# Reviewing a minibinder against an Rrf2 family transcriptional regulator

The target is a bacterial Rrf2 family transcriptional regulator.

Target sequence: MQLTSGADYGLRGLLYLAGQPLGRLVVAAEIAEAEEMPEYFFSKIFQHLAKAGIVNSVRGSSGGFSLARPSNEITVLEAIEAIEGPINMGKCVIAPESCKKSDTCPFHKFLKEGKDSLSSVLGKYTLADALRYSQSLEHRTDA

Starting binder: MERREQGLTERDFREMADRALRDIAALLRHYPEDDPRAVALRRIAAELREVLRRGFEEENAERLLRLAMRVHKMQRELRAERAA

The two are predicted to dock like this:
């Protein structure tokens, strides 16, 4: 499994929101400046995240985006899947009805276990965890 | 469910490419025709038009995102030069 550039930047935008005071509305331009990414990308990604219930979107000149839930309640897994869809280890795992040999393929079992294991790991960590780790990395060079 | 590549729908893909082309046009006003930055921007514009022509596929959405990032970086560099 490889995380796309779009998902990487979407997660960076979510991490930026996780570092803000709870409920603060942040316009896409502020995130784009902080992450050095085109504003239009964040505007579109965050509209999709709003549909998925990950962020709130408020229209108007006073509007912007905020996390829809506390950062310790949003898993890395659900953030990734809101951007890219379900974790893809092969069509036999994500759409078994489309695989003509799914019932008899020995690799289907192994790929499903791999997907489940990856999902379990990503489901353990929240945006709050990611924020704490990011802040730890920023101070590492002082040692 | 609407198909997405790089987190973008097909409509997002086209709108982002169009926005990047407009940003290139605005940037080009700041450089002489033979400036290396102007040459690079015209090349990026040609690549963006080719991406739009090829259509909404994963490789093209990834390429669009990378090209848009290069344009954005050049916008930031121009702002930094003018602020100095």
């Amino acid at each position: 499994m490889q995380l796309t550039s779009g998902a990487d930047y979407g997660l960076r935008g979510l991490l930026y929101l996780a570092g803000q005071p709870l409920g603060r509305l942040v316009v896409a331009a502020e995130i784009a400046e902080a992450e050095e990414m085109p504003e239009y990308f964040f505007s579109k990604i965050f509209q999709h995240l709003a549909k998925a219930g990950i962020v709130n979107s408020v229209r108007g000149s006073s509007g912007g985006f905020s996390l829809a839930r506390p950062s310790n309640e949003i898993t890395v897994l659900e953030a990734i899947e809101a951007i890219e869809g379900p974790i893809n280890m092969g069509k036999c795992v994500i759409a078994p009805e489309s695989c003509k040999k799914s019932d008899t393929c020995p690799f289907h079992k192994f790929l499903k276990e791999g997907k489940d294991s990856l999902s379990s790991v990503l489901g353990k960590y929240t945006l709050a965890d990611a924020l704490r780790y990011s802040q730890s990395l920023e101070h590492r060079t002082d040692a | 469910m609407e198909r997405r590549e790089q987190g973008l729908t097909e409509r997002d893909f086209r709108e982002m490419a169009d926005r990047a082309l407009r940003d290139i046009a605005a940037l080009l006003r700041h450089y002489p025709e033979d400036d290396p930055r102007a040459v690079a921007l015209r090349r990026i514009a040609a690549e963006l038009r080719e991406v739009l022509r090829r259509g909404f596929e994963e490789e093209n959405a990834e390429r669009l995102l990378r090209l848009a990032m290069r344009v954005h970086k050049m916008q930031r560099e121009l702002r930094a030069e003018r602020a100095a």

All structures and binding effects here are computed rather than measured, and they may be mistaken.

## Step 1: R4→N and D12→V

These binder replacements weaken predicted binding, so the starting design remains the incumbent. Originally, loop residue R4 rests on target H48, while D12, in the first helix, forms a salt bridge with target K44 and a hydrogen bond with H48. Valine can make neither bond, which may explain the loss, but the variant cannot be reliably placed on the target.

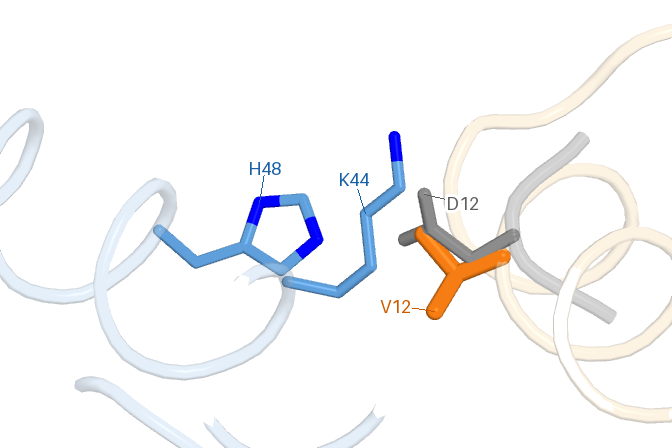
D12→V near target K44 and H48, overlaid on the earlier pose, with the old side chain gray, the new one orange and target residues blue. Each close-up shows one of several predicted models, with close polar atoms joined by dashes; the description keeps to bonds found in a majority of the models.

## Step 2: D12→E and M16→L

Predicted binding is much stronger, and this variant becomes the incumbent. E12 keeps the packing on target K44 and the hydrogen bond to H48, though not the salt bridge. One turn along, L16 touches target P38 and Y40, where methionine touched Y40 and F41. Glutamate's reach or leucine's fit against these rings may help; their contributions cannot be separated.

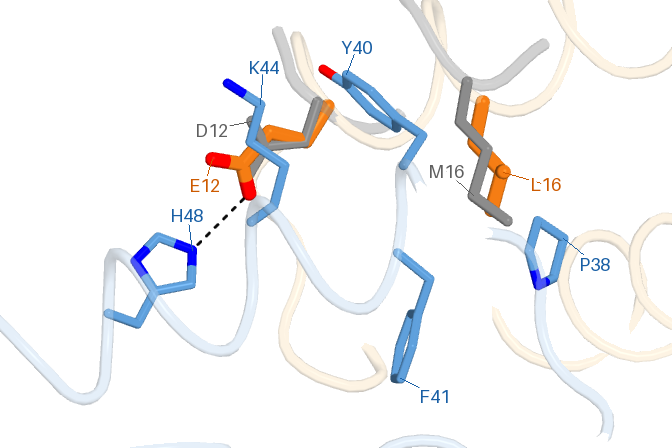
D12→E and M16→L with target P38, Y40, F41, K44 and H48.

## Step 3: E5→L and R11→E

The pair improves predicted binding and is carried forward. Neither loop position 5 nor first-helix position 11 touches the target consistently, before or after. Elsewhere, binder A68 gains packing on target P38, and binder M69 on target E36. Any benefit appears indirect.

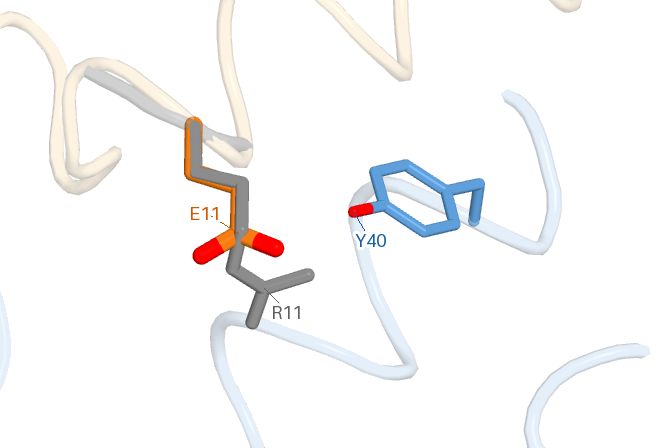
R11→E with target Y40.

## Step 4: R4→V and L16→P

Predicted binding falls sharply, and the incumbent stays. Its R4 lies against target H48 and hydrogen bonds to both H48 and the backbone of target A82, which valine's side chain cannot do. Proline probably distorts the helix that holds L16 against target Y40. The variant has no dependable pose to confirm either explanation.

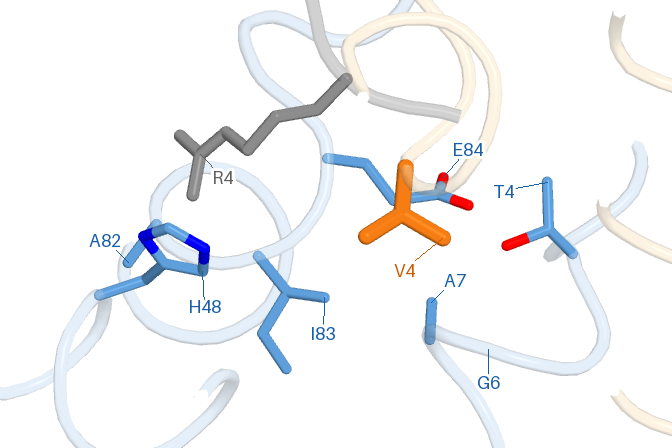
R4→V overlaid on the earlier pose, near target H48, A82 and I83.

## Step 5: E12→N and L16→Y

This variant is dropped, with far weaker predicted binding. Asparagine is shorter than E12 and offers target K44 no opposite charge, while tyrosine may crowd the spot where L16 meets target Y40. These remain inferences, because the binder's placement is uncertain.

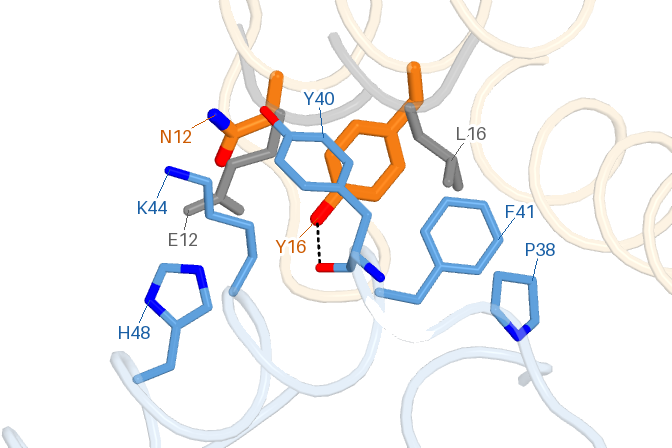
L16→Y and E12→N with target P38, Y40, F41, K44 and H48.

## Step 6: R4→I and E12→D

Predicted binding is greatly reduced, leaving the incumbent in place. I4 still touches target H48 but lacks arginine's hydrogen bonds. D12 recovers the salt bridge with target K44 and loses the bond to H48, as does the backbone of binder G7. Hydrogen bonding around H48 may matter more than the recovered charge pair.

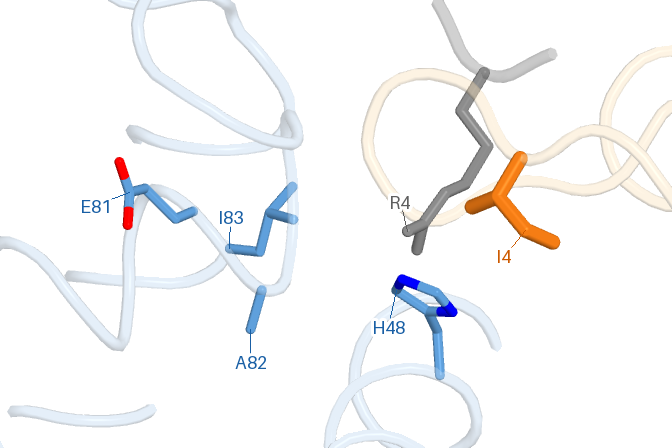
R4→I with target H48, E81, A82 and I83.

## Step 7: Q6→N and H72→W

Much weaker predicted binding rules out this pair. In the loop, N6 keeps the bonds to the backbone of target S5 and G6 and trades packing on T4 for a hydrogen bond. In the third helix, W72 covers target A32, E33 and E36 through P38, without histidine's backbone bonds to A32 and E35. Binder L65, A68 and M69 lose some packing, suggesting that tryptophan's bulk displaces its neighbors.

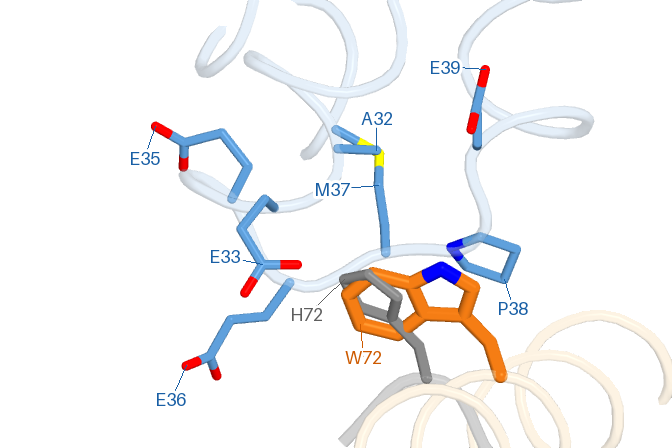
H72→W with target A32, E33 and E35 through E39.

## Step 8: R4→M and R19→W

Predicted binding drops steeply, and neither replacement is kept. M4 preserves the packing on target H48 but not the hydrogen bonds to H48 and A82, so a long, flexible chain seems insufficient. W19, in the first helix, lies on target Y40 as arginine did, and the third helix loses some packing.

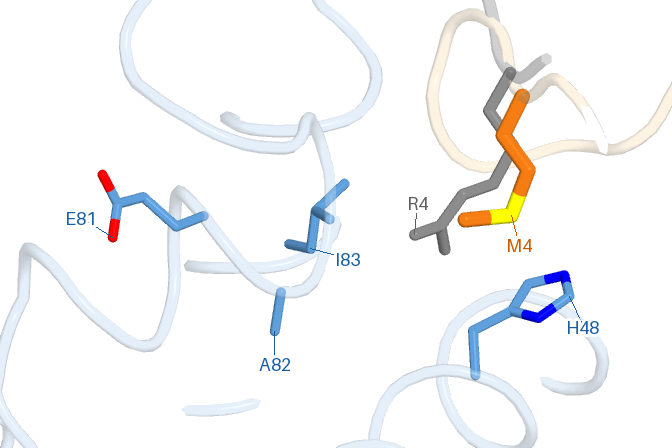
R4→M with target H48, E81, A82 and I83.

## Step 9: R4→L and L65→F

The incumbent holds, as predicted binding is far weaker. L4 touches target H48 without hydrogen bonding. In the third helix, F65 retains target S5 and F41, leaves M37 and reaches G6, Y9 and I45, while binder L8 loses F41. The ring may crowd this patch, though losing R4 could account for the result.

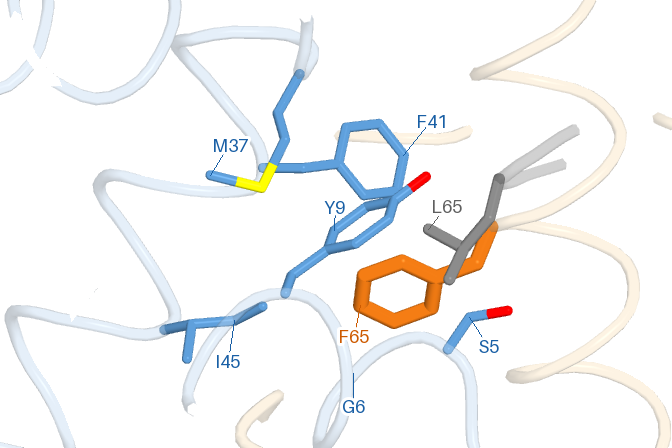
L65→F with target S5, G6, Y9, M37, F41 and I45.

## Step 10: R4→T and L16→I

These replacements greatly reduce predicted binding and are discarded. T4 only grazes target H48, while I16 adds target F41 to its contact with Y40. The binder shifts, and its G7 and E12 lose their bonds to H48. Threonine is polar but probably too short to stand in for arginine.

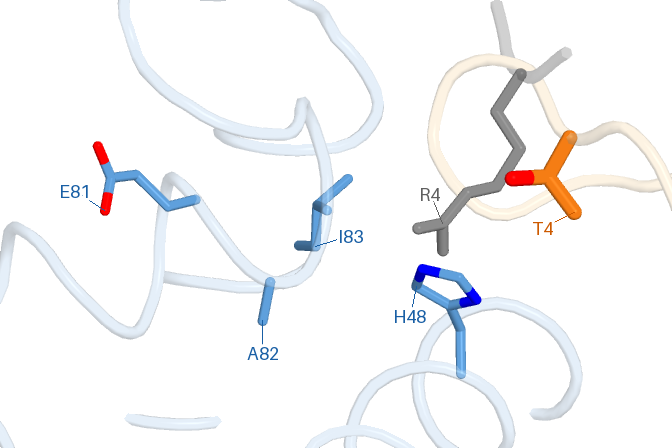
R4→T with target H48, E81, A82 and I83.

## Step 11: G7→L and T9→N

Predicted binding is much weaker, so the incumbent stands. Loop residue G7 bonds to target H48 through its backbone; L7 bonds to target K44 instead and leans on I45. Position 9 moves from brushing H48 to brushing K44. The binder repositions and its R4 leaves H48 and A82, suggesting that the loop needs glycine's small size or flexibility.

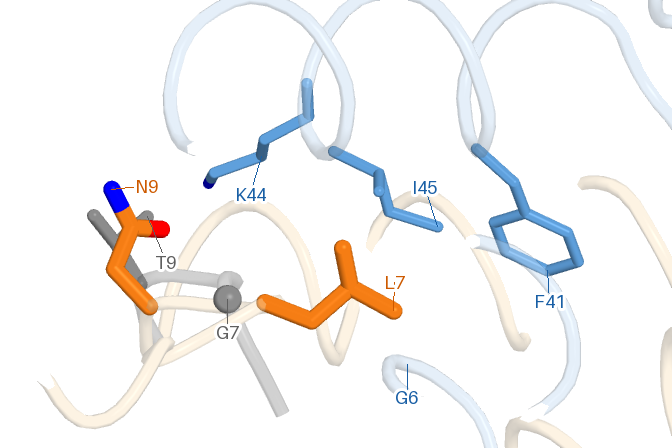
G7→L and T9→N with target G6, F41, K44 and I45, the old binder overlaid on the new pose.

## Step 12: V51→I, M69→S and H72→F

Predicted binding is stronger, making this the new incumbent. Position 51, in the second helix, has no lasting target contact either way. S69 trades methionine's packing on target Y9, E36 and M37 for a hydrogen bond to the E36 backbone, and binder K73 gains a salt bridge with E36. F72 gives up histidine's backbone bonds and covers the same residues as tryptophan did. Its smaller ring may fit better, though no replacement is tested alone.

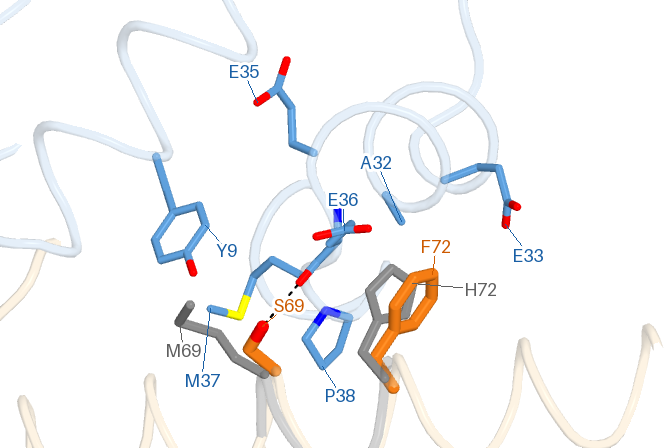
H72→F and M69→S with target Y9, A32, E33 and E35 through P38.

## Step 13: E2→I and L65→I

Predicted binding is essentially unchanged, and the incumbent is retained. Neither residue at loop position 2 engages the target steadily. I65 keeps leucine's contacts with target S5 and F41 and adds G6, Y9 and M37. The patch seems to accept either side chain, with no evident reward for wider contact.

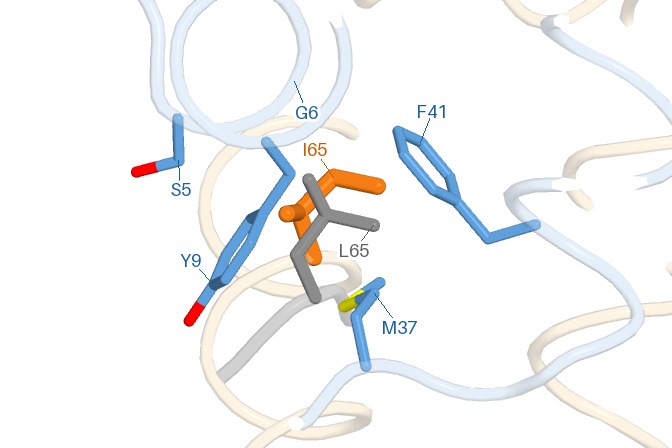
L65→I with target S5, G6, Y9, M37 and F41.

## Step 14: L8→F, E12→P and S69→L

A large reduction in predicted binding means that none of these is kept. In the incumbent, loop residue L8 rests on target F41, E12 engages target K44 and H48, and S69 bonds to target E36. Proline removes the acid and may disturb the first helix, while leucine lacks serine's hydroxyl. No trustworthy pose emerges to show which matters most.

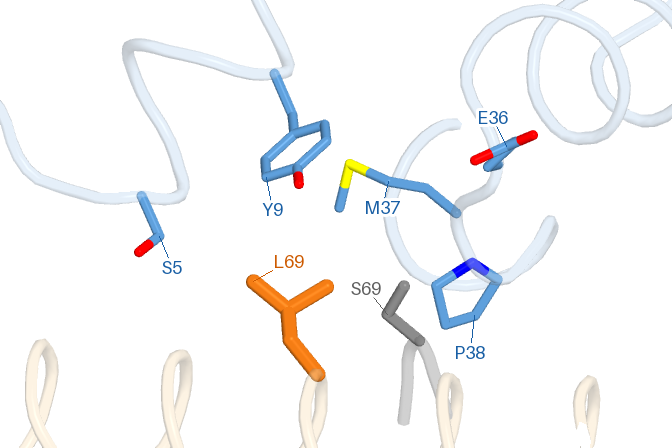
S69→L with target S5, Y9, E36, M37 and P38.

## Step 15: E15→L and R19→F

Predicted binding weakens greatly, and the incumbent remains. E15 and R19 sit a helical turn apart, both against target Y40. Their charged tips may pair with each other or face water while their carbon chains meet the ring, which nonpolar residues cannot reproduce. The variant's position is too uncertain to check this.

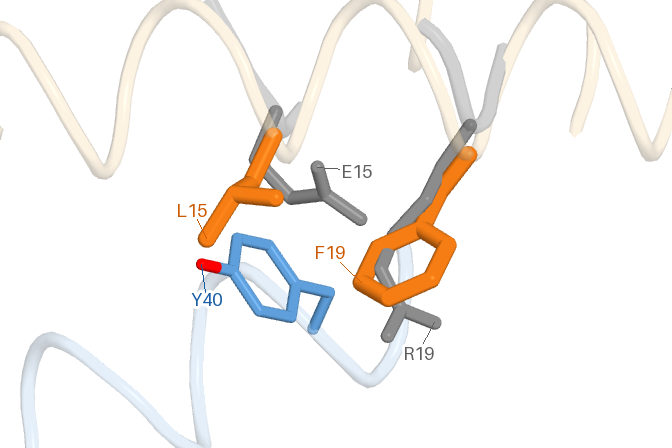
E15→L and R19→F with target Y40.

## Step 16: G7→F, A68→I and S69→I

This variant has far weaker predicted binding and is set aside. Where glycine only skims the target, F7 presses on target G6, F41, I45, H48 and I83. I68 adds target Y40 to its P38 contact, and I69 exchanges the E36 bond for packing on target Y9 and M37. The added bulk probably forces the accompanying shift, in which binder R4 loses its packing on H48 and its bond to A82.

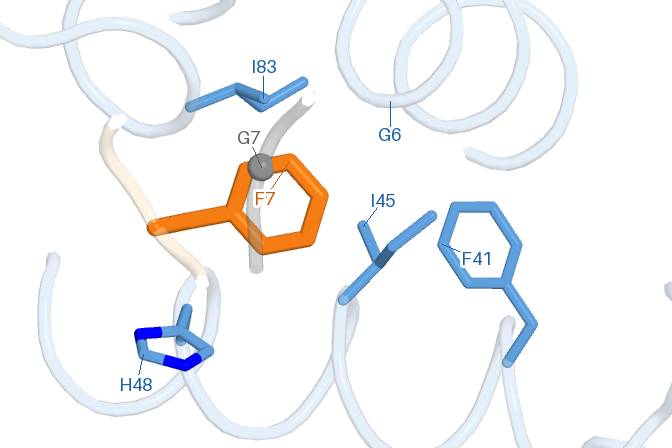
G7→F with target G6, F41, I45, H48 and I83.

## The final design

The best design comes from step 12 and carries E5→L, R11→E, D12→E, M16→L, V51→I, M69→S and H72→F. Its predicted binding is much stronger than the starting binder's, and its interface is modelled with confidence.

Final binder: MERRLQGLTEEEFRELADRALRDIAALLRHYPEDDPRAVALRRIAAELREILRRGFEEENAERLLRLASRVFKMQRELRAERAA

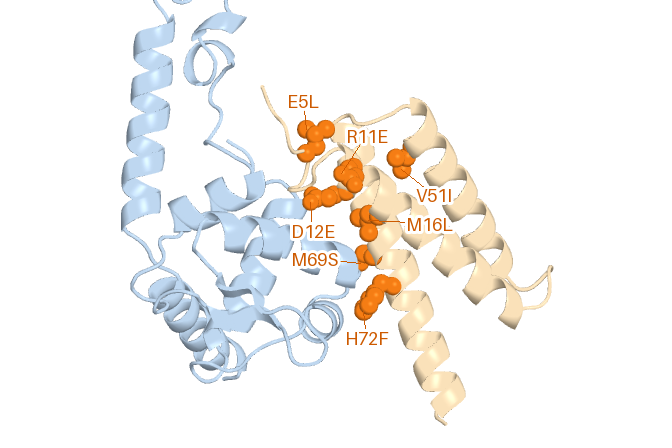
The final complex, with the target pale blue, the binder pale orange and side chains that differ from the start as orange spheres.

## What this target wants

Around target H48, the predictions favor long, hydrogen-bonding side chains: binder R4, which also reaches the A82 backbone, and E12, which also rests on K44. Every variant lacking R4 loses predicted binding, although each carries another replacement. In the favored loop, Q6 bonds to the backbone of target S5 and G6, and position 7 remains glycine.

The target's P38, Y40 and F41 patch favors modest nonpolar residues: binder L8, L16, A68 and leucine or isoleucine at 65, with the charged E15 and R19 alongside Y40.

Along target A32 through P38, the predictions favor binder F72 together with a small, polar S69. Binder K73, R76 and R79 supply positive charges for target E33 and E36.

The predictions argue against proline in the first helix, a side chain at position 7, tryptophan at 72 and making both 15 and 19 nonpolar, though each is tested only in combination. Extra bulk is especially suspect when it disrupts the hydrogen bonds around target H48.